The target is the ribosomal RNA methyltransferase RrmJ/FtsJ from an unclassified Desulfotomaculum, possibly a single domain of it.

Target sequence: MINIFLDDLREPPEDFVLVKTVEECIEKLKNNQVDILSLDYDLGNGQLTGYDLVKWLVSNHLYPNVIILHSMSRSGRESMLALLEANKPGRVRVLNRGRVY

Starting nanobody, numbered sequentially along the chain: DVQLVESGGGLVQPGGSLRLSCAASGDVTEDSVLGWYRQAPGKQRELVATIYGTVYKEYADSVKGRFTISRDNAKNTVYLQMNSLRPEDTAVYYCNAEVMISSSKMEDYWGQGTLVTVSS

Structure prediction before any mutation:
């Protein structure tokens, strides 16, 4: 199993595979068993967002064990969480990890 | 119920080191996110570091390279190693646990805090 960190700007945690776009993330998800998938929302100008990745997970019924929503965008995290809660299997755990002060 | 007990705070000179400990009890599990937050007088509480499992670590930019979070699951304890301390690190440090109450919802629990003072 591998862990994936989807972020266009930040360095990944130790032992995480960095992908910078939704397309790269999808390639890794298709070719690997994934334990932890950590998602940003905003991936840069002209790019698909973390929400688009979640739509793909839902449409393909292809989930990691754990999804971490690490975006600093509260609206982005909330939209991704809502879509996951409405569709994901109960075994899939979601951690809503934004910095809220 | 969750109890969080911090220890290890104190007075230290700039450039010094401290190690904070937080012993967790109750419903804290390996799926819980443990962390350290701090609050200086007149400021909002801010994230210092968090850990999920043993590998997913987050740090505030202001502490990267100086502070290290770690976790001993057998003791249900989270640690913060603070090196190269600066006066700006002076704050009350709070242990936090985010405990999973469903597959997608977490509830926050807070310790009482431990004071760290960095002063010549």
């Amino acid at each position: 199993m591998i862990n994936i960190f989807l972020d266009d700007l930040r360095e990944p945690p130790e032992d995480f595979v960095l992908v910078k776009t939704v397309e790269e993330c999808i390639e890794k998800l298709k070719n690997n068993q994934v334990d932890i998938l950590s998602l940003d929302y905003d991936l840069g100008n002209g790019q698909l967002t973390g929400y688009d990745l979640v739509k793909w997970l839902v449409s393909n019924h292809l989930y990691p064990n754990v999804i971490i929503l690490h975006s600093m965008s509260r609206s982005g995290r909330e939209s991704m969480l809502a879509l996951l809660e409405a569709n994901k299997p109960g075994r899939v755990r979601v951690l809503n990890r934004g910095r809220v002060y | 119920d969750v109890q969080l007990v911090e220890s290890g705070g104190g007075l230290v000179q700039p450039g010094g080191s401290l190690r904070l400990s937080c012993a967790a009890s109750g419903d804290v599990t390996e799926d819980s996110v443990l962390g350290w937050y701090r609050q200086a007088p007149g400021k909002q509480r801010e994230l210092v570091a968090t850990i999920y499992g043993t590998v997913y670590k987050e740090y505030a930019d202001s502490v990267k390279g100086r502070f290290t979070i770690s976790r001993d699951n057998a003791k249900n304890t989270v640690y913060l190693q603070m090196n190269s301390l600066r006066p700006e690190d002076t704050a009350v440090y709070y242990c936090n646990a985010e405990v999973m109450i469903s597959s997608s919802k977490m509830e926050d629990y807070w310790g009482q805090g431990t004071l760290v003072t960095v002063s010549s």

All structures here are computed, and each change in binding reflects how a prediction model scores that variant's interface, not a measurement.

Trial 1. With the starting nanobody as the reference, what does G53R in CDR2 do?

Prediction: It is expected to help. Gly53 has no steady contact, whereas arginine forms a salt bridge with target Asp35, and binder Tyr52 gains packing on target Ile68. These gains apparently outweigh the like charge of nearby target Arg93. The G53R design becomes the reference.

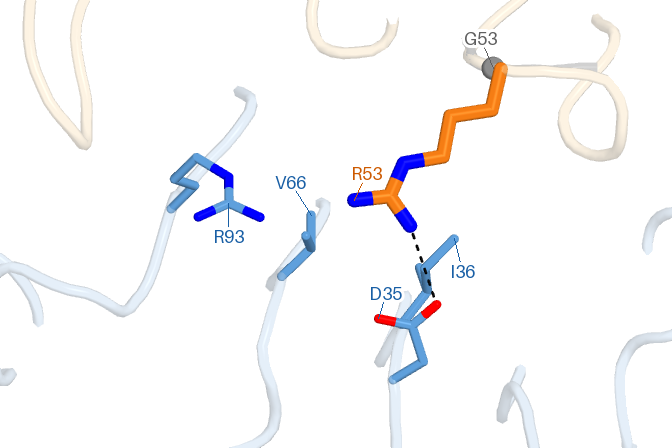
G53R near target Asp35, Ile36, Val66 and Arg93, with the old side chain gray, the new one orange and target residues blue. Here and below, any dashes link polar atoms that lie close in one sampled model; some don't hold up in repeat predictions, and the text doesn't count them.

Trial 2. How do the CDR2 mutations Y52V, V55L and Y56M fare together?

Prediction: The variant is far inferior by the score, and the model cannot place it reliably. In the reference, Tyr52 lies against target Val66, Ile68 and Leu95, while Tyr56 covers target Pro13, Phe16 and Ile68 and hydrogen-bonds to Ser38. Val55 is peripheral. Removing both rings plausibly leaves this hydrophobic surface poorly covered.

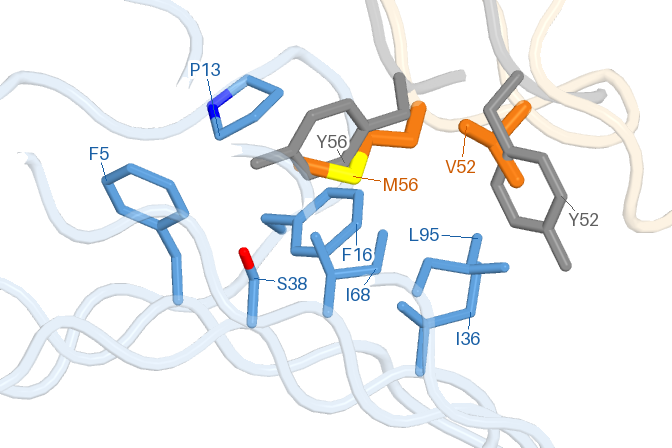
Y56M and Y52V with target Pro13, Phe16, Ile36, Ile68 and Leu95.

Trial 3. What happens when V33L in CDR1 is paired with E58F in CDR2?

Prediction: The pair is expected to hurt badly, and no dependable binding position emerges. Both original residues engage target Arg97, Val33 by packing and Glu58 through a salt bridge. Phenylalanine cannot supply that charge, but the trial does not separate its effect from the leucine's.

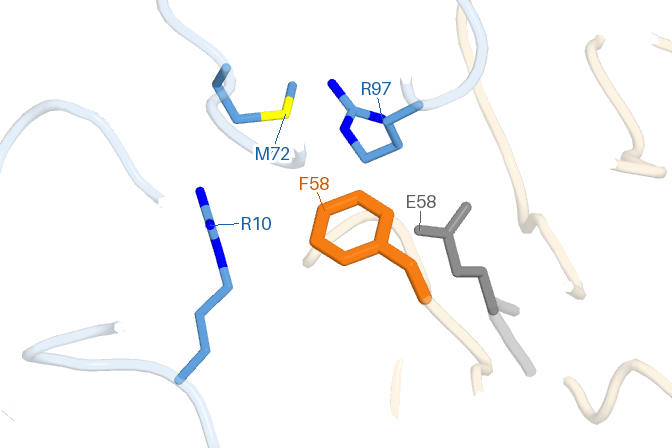
E58F with target Arg10, Met72 and Arg97.

Trial 4. What follows from Y52N and V55A in CDR2, plus S104T in CDR3?

Prediction: The score puts this variant far below the reference, with its placement uncertain. Small, polar asparagine seems a poor substitute for Tyr52 on a hydrophobic patch. Val55 only grazes the target, but Ser104 hydrogen-bonds to target Glu85, so its replacement may also matter.

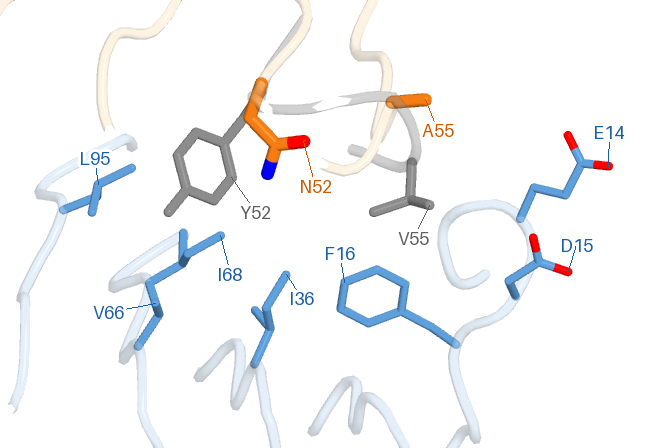
Y52N and V55A, laid onto the earlier design's pose, near target Glu14, Phe16, Val66, Ile68 and Leu95.

Trial 5. How does the conservative pair V33L and Y52F compare?

Prediction: It is expected to hurt greatly. Leu33 still rests on target Arg97, and Phe52 keeps target Val66 and Leu95 while trading Ile68 for Ile36. Such similar contacts do not explain the drop.

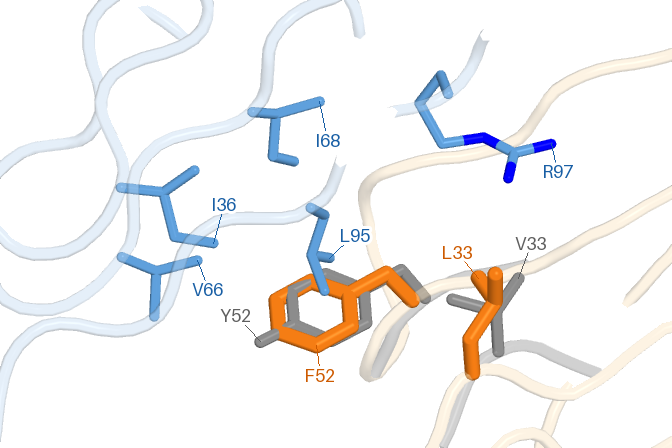
Y52F and V33L with target Ile36, Val66, Ile68, Leu95 and Arg97.

Trial 6. What comes of combining E58F with M100Y and S104H in CDR3?

Prediction: This variant is superior by the score. The nanobody settles differently, with Phe58 exchanging the salt bridge to target Arg97 for packing on target Tyr101. Binder Tyr100 lies on target Leu95 and Arg97, where methionine touched Arg93 and Leu95, and His104 meets target Leu81 where serine bonded to Glu85.

Binder Thr50 now hydrogen-bonds to the backbone of target Tyr101 instead of Arg97, binder Lys57 pairs backbones with target Glu14, and binder Glu98 packs on target Arg99. Arg53 loses its bridge to target Asp35, and Tyr56 its bond to target Ser38. The new rings may suit the shifted position, though none can be credited alone. All three mutations join the reference.

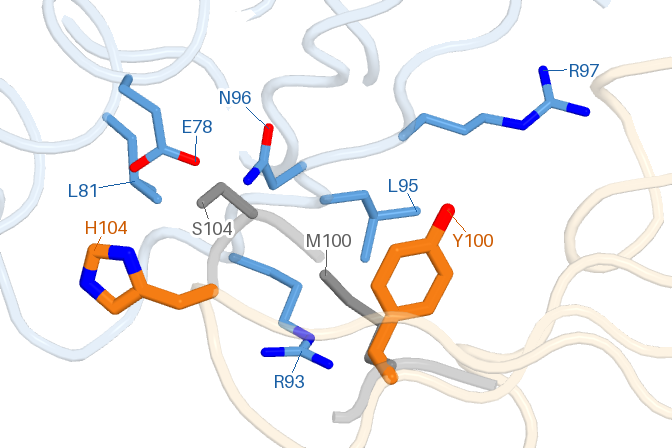
M100Y and S104H, with the old binder laid onto the new pose, near target Leu81, Arg93, Leu95 and Arg97.

Trial 7. What is the effect of D31M in CDR1, Y52F, and D108T in CDR3?

Prediction: Together they are expected to hurt severely. Met31 packs on target Val66 and Arg93 but gives up aspartate's salt bridge to Arg93, and Thr108 loses the bridge to target Arg99. Phe52 keeps its hydrophobic contacts. The backbone bonds to target Tyr101 and Glu14 disappear, while those to Asp35 and Ser38 return. Removing two acids that face arginines is a plausible cost.

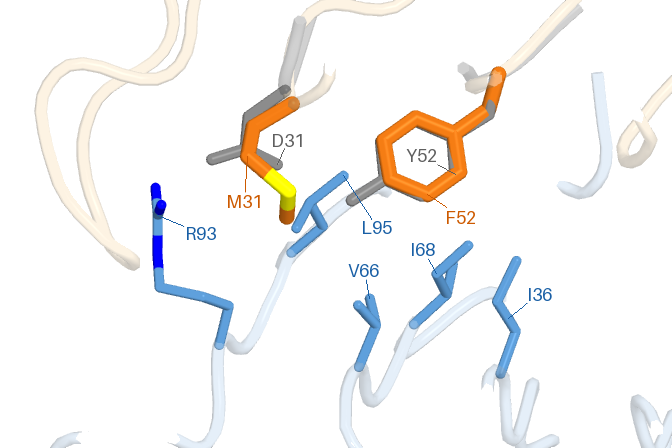
Y52F and D31M with target Ile36, Val66, Ile68, Arg93 and Leu95.

Trial 8. Where do D31E, Y52H and the CDR2 mutation K57E leave the design?

Prediction: They leave it far inferior by the score, without a trustworthy docked structure. Glu31 keeps the charge facing target Arg93 but lengthens the side chain, and His52 offers the hydrophobic patch a smaller, more polar ring. Position 57 bonds through its backbone to target Glu14, which a glutamate might repel. Any of these could contribute.

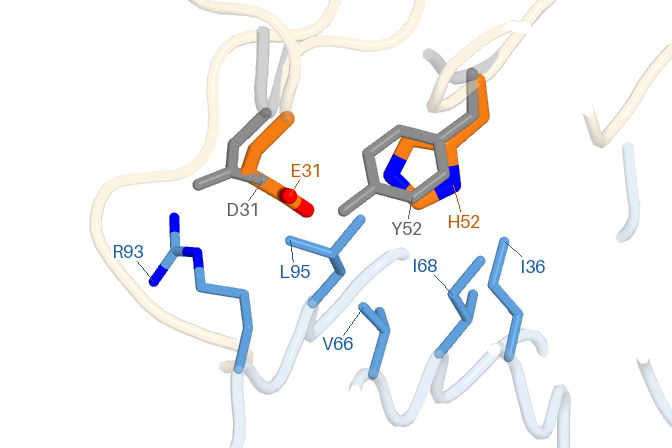
Y52H and D31E, laid onto the earlier design's pose, near target Ile36, Val66, Arg93 and Leu95.

Trial 9. What does Y56R do on its own?

Prediction: A large drop is expected. Arginine still packs on target Pro13, Phe16 and Ile68, and hydrogen-bonds to Ser38 and the Val100 backbone. However, it replaces tyrosine's hydrogen bond to target Arg97 with a positive charge close to that residue. Repulsion and the missing ring probably outweigh the new bonds.

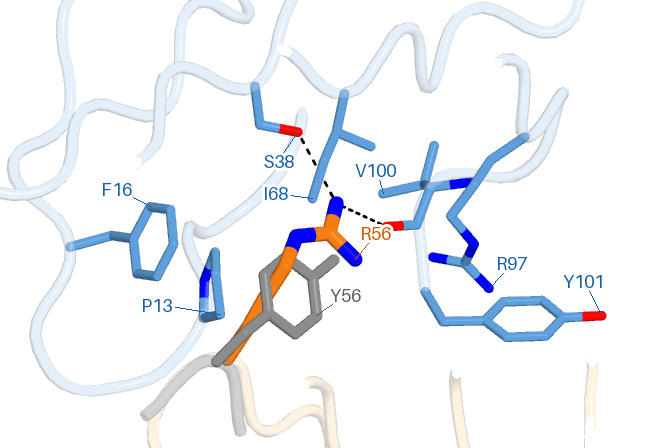
Y56R with target Pro13, Phe16, Ser38, Ile68, Arg97 and Val100.

Trial 10. How do the CDR2 aromatic swaps Y56F, F58Y and Y59F perform?

Prediction: By the score they are greatly inferior. Phe56 preserves the packing but has no hydroxyl to bond to target Arg97, and Tyr58 loses the contact with target Tyr101. Position 59 goes from brushing target Glu14 to no lasting contact, and binder Asp31 stops packing on target Arg93. Hydroxyl placement seems to matter, though the swaps are not separated.

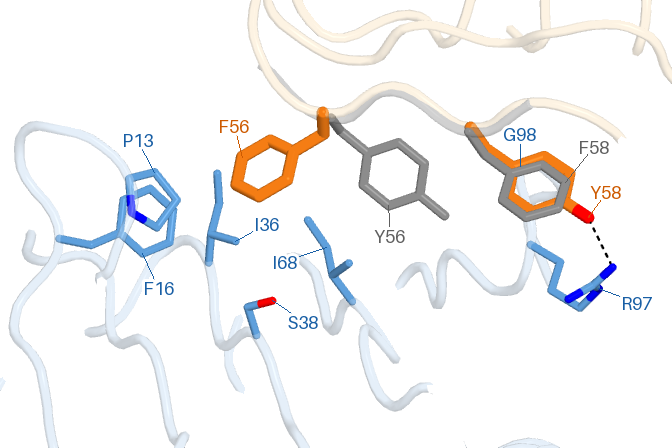
Y56F and F58Y, with the old binder laid onto the new pose, near target Pro13, Phe16, Ile68 and Arg97.

Trial 11. What about V33I, Y56N and Y59E?

Prediction: This set is expected to hurt heavily, and the model finds no convincing fit. Asparagine is probably too small to replace both Tyr56's packing and its bond to target Arg97. Ile33 adds bulk beside that arginine, and Glu59 may bring a like charge near target Glu14.

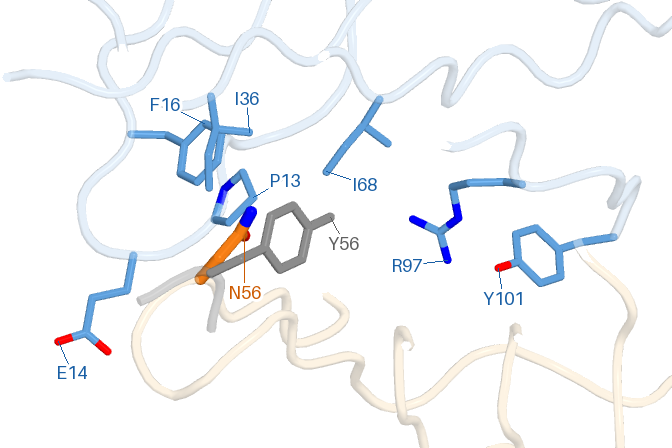
Y56N with target Pro13, Phe16, Ile68 and Arg97.

Trial 12. How does F58D alone compare with the reference?

Prediction: It is far inferior by the score. Aspartate finds no stable partner, so both the packing on target Tyr101 and binder Thr50's bond to its backbone vanish. Added hydrogen bonds to target Ser38 and Glu85 do not compensate, suggesting that the ring helps hold the target's C-terminal end.

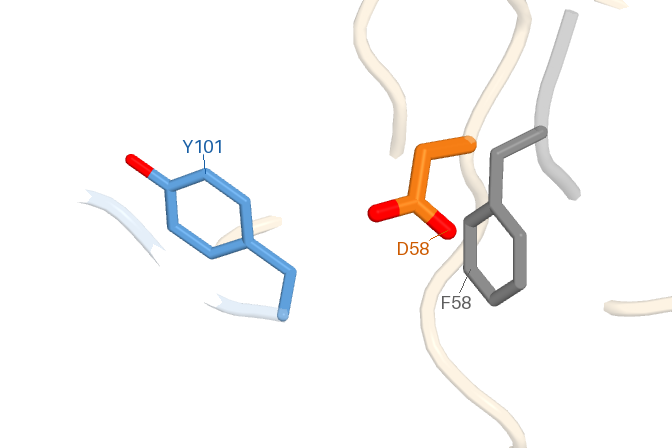
F58D with target Tyr101.

Trial 13. What does Y52F do without accompanying mutations?

Prediction: It is expected to hurt, though less than the combinations containing it. Both rings pack on target Ile36, Val66 and Leu95. The tyrosine hydroxyl appears to be worth keeping, but the contacts do not show why.

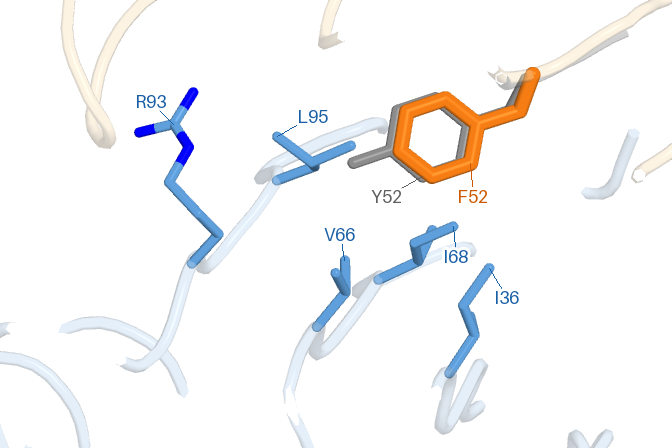
Y52F with target Ile36, Val66, Ile68, Arg93 and Leu95.

Trial 14. What happens when F58E restores the starting residue?

Prediction: The reversion is much inferior by the score. Glutamate only skims target Phe5, Pro13 and Arg97, without recovering its salt bridge. The packing on target Tyr101, the backbone bonds to Tyr101 and Glu14, and binder Tyr100's contact with target Arg97 are lost. The preferred residue at 58 thus seems to depend on its neighbours.

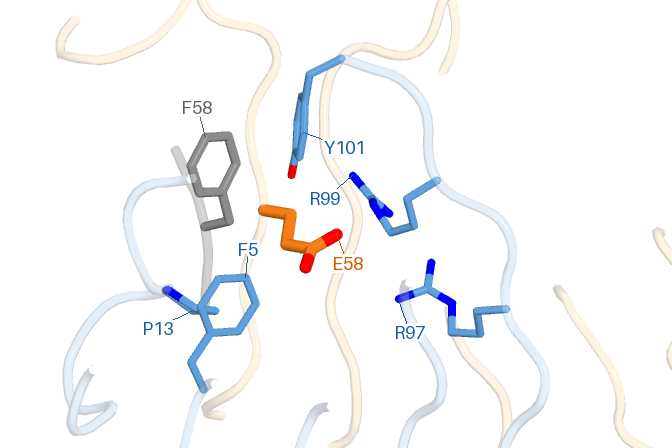
F58E with target Phe5, Pro13, Arg97 and Tyr101.

Trial 15. What if F58E comes with Y100M and Y52F?

Prediction: A steep decline is expected. The nanobody shifts and regains earlier contacts: Glu58 and Thr50 engage target Arg97, Arg53 bridges to target Asp35, and Met100 rests on target Arg93. Phe52 packs as tyrosine did. The contacts with target Tyr101 and Glu14 go, and the recovered salt bridges apparently do not make up for the losses.

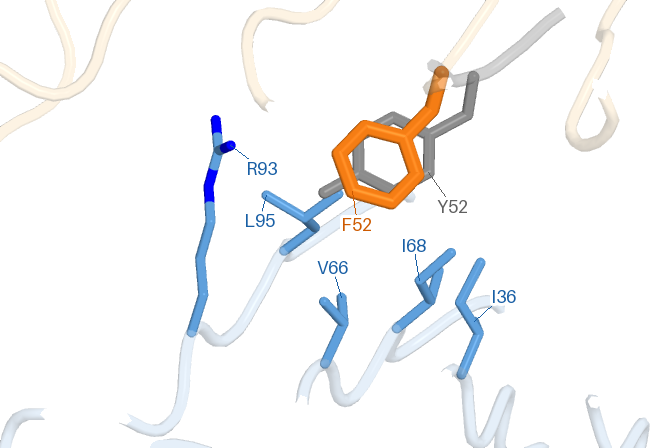
Y52F with target Ile36, Val66, Ile68, Arg93 and Leu95.

Trial 16. What results from V33F together with H104K?

Prediction: The pair is expected to help. Phe33 keeps valine's contact with target Arg97 and also reaches Ile68, plausibly covering more of the hydrophobic patch. Lys104 retains the packing on target Leu81 and adds a hydrogen bond to Asn96 involving backbone. Binder Asp31's packing on target Arg93 and Thr50's bond to target Tyr101 are lost. Neither mutation is tested alone, and both enter the reference.

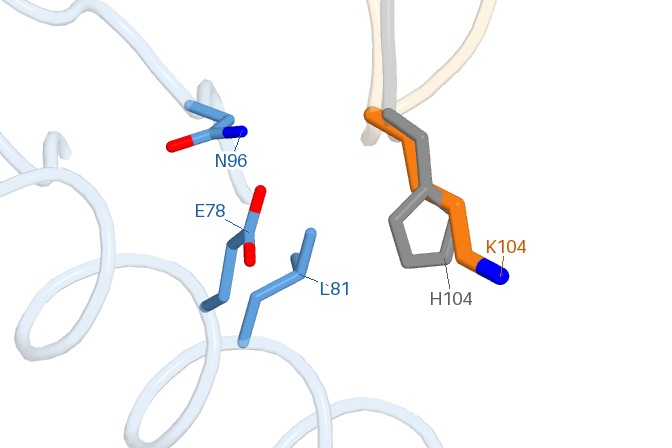
H104K with target Glu78, Leu81 and Asn96.

Trial 17. How does Y100W fare?

Prediction: Tryptophan is inferior by the score. It keeps target Leu95 and Arg97 and adds Asn96, and binder Leu47 and Phe58 gain packing too. However, Phe33 leaves target Ile68, Tyr56 loses its bond to target Arg97, and Glu98 stops packing on target Arg99. The larger ring may unsettle its neighbours.

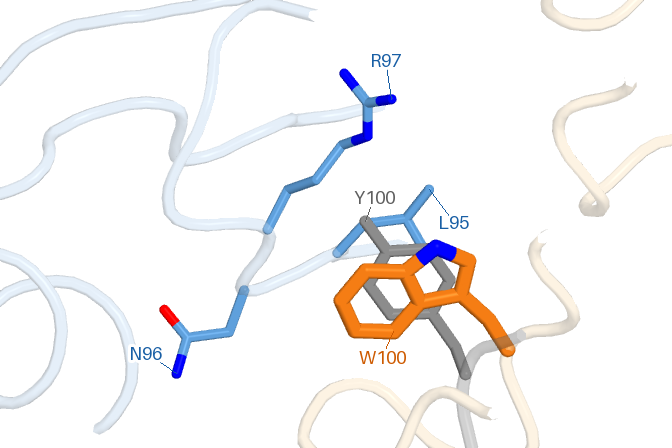
Y100W with target Leu95, Asn96 and Arg97.

Trial 18. What do F33D and the CDR3 mutations E98D and M106Y do together?

Prediction: They are expected to hurt substantially, leaving the binding position unresolved. Asp33 puts a charge where a ring covered target Ile68 and Arg97. Asp98 may be too short to preserve glutamate's salt bridges to target Arg97 and Arg99, and Tyr106 adds bulk where methionine made only slight contact.

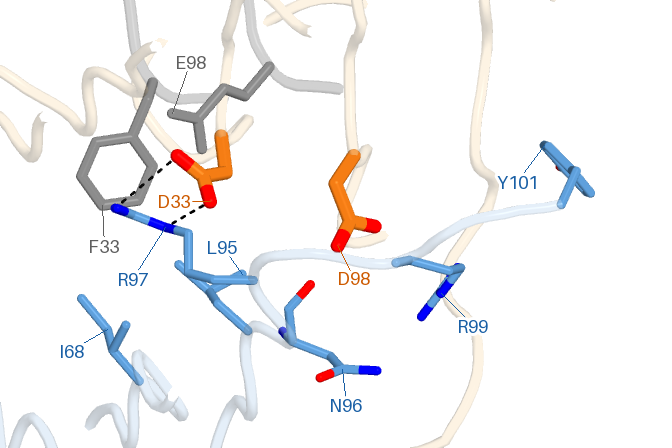
F33D and E98D with target Ile68, Leu95, Arg97 and Arg99.

Trial 19. How do R53L and Y56L compare with the reference?

Prediction: The score marks them as far inferior. Position 53 makes only glancing contact with either residue. Leu56 keeps target Pro13 and Phe16 but loses Ile68 and the hydrogen bonds to Arg97 and the Val100 backbone, while binder Thr50 slips off target Tyr101. Position 56 is the likelier cause, as Y56R alone was also costly.

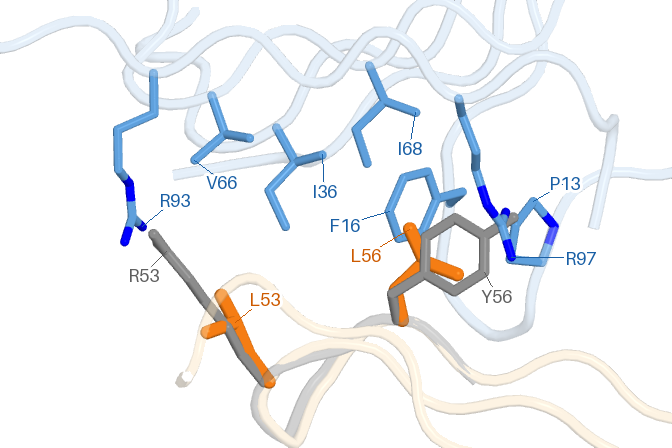
Y56L and R53L with target Pro13, Phe16, Ile68, Arg93 and Arg97.

The best design overall is that of trial 16, carrying V33F, G53R, E58F, M100Y and S104K. It is far superior to the start by the score, and its interface is predicted with confidence.

Final sequence: DVQLVESGGGLVQPGGSLRLSCAASGDVTEDSFLGWYRQAPGKQRELVATIYRTVYKFYADSVKGRFTISRDNAKNTVYLQMNSLRPEDTAVYYCNAEVYISSKKMEDYWGQGTLVTVSS

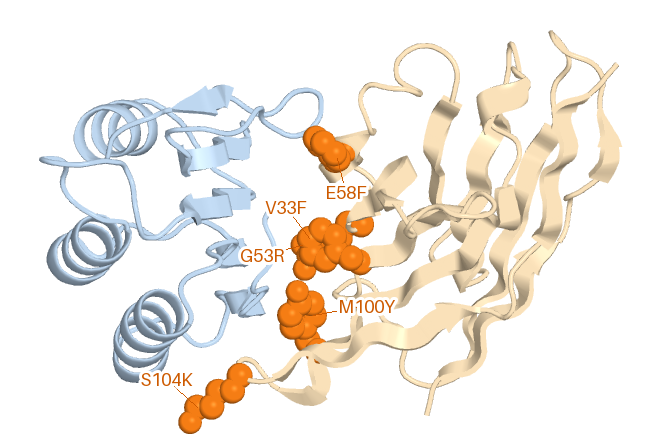
The whole final complex, with the target pale blue, the binder pale orange and side chains that differ from the start as orange spheres.

For this target, the predictions favor aromatic rings over its hydrophobic face. Binder Tyr52 covers target Ile36, Val66 and Leu95, while Tyr56 covers target Pro13, Phe16 and Ile68 and hydrogen-bonds to Arg97 and the Val100 backbone. Every variant replacing either tyrosine is inferior by the score. Binder Phe58 belongs against target Tyr101 once Tyr100 lies on target Leu95 and Arg97, and Phe33 adds packing on target Ile68 and Arg97.

Around these rings, the favored design pairs acids with the target's arginines: binder Asp31 with Arg93, Glu98 with Arg97 and Arg99, and Asp108 with Arg99. Binder Lys57 bonds backbone to backbone with target Glu14, Ser103 bonds to target Glu85, and Lys104 meets target Leu81 and Asn96. Arg53 helps early but ends up peripheral.

The predictions argue against a positive charge at 56, an acid at 58 in this arrangement, tryptophan at 100, and even the loss of Tyr52's hydroxyl.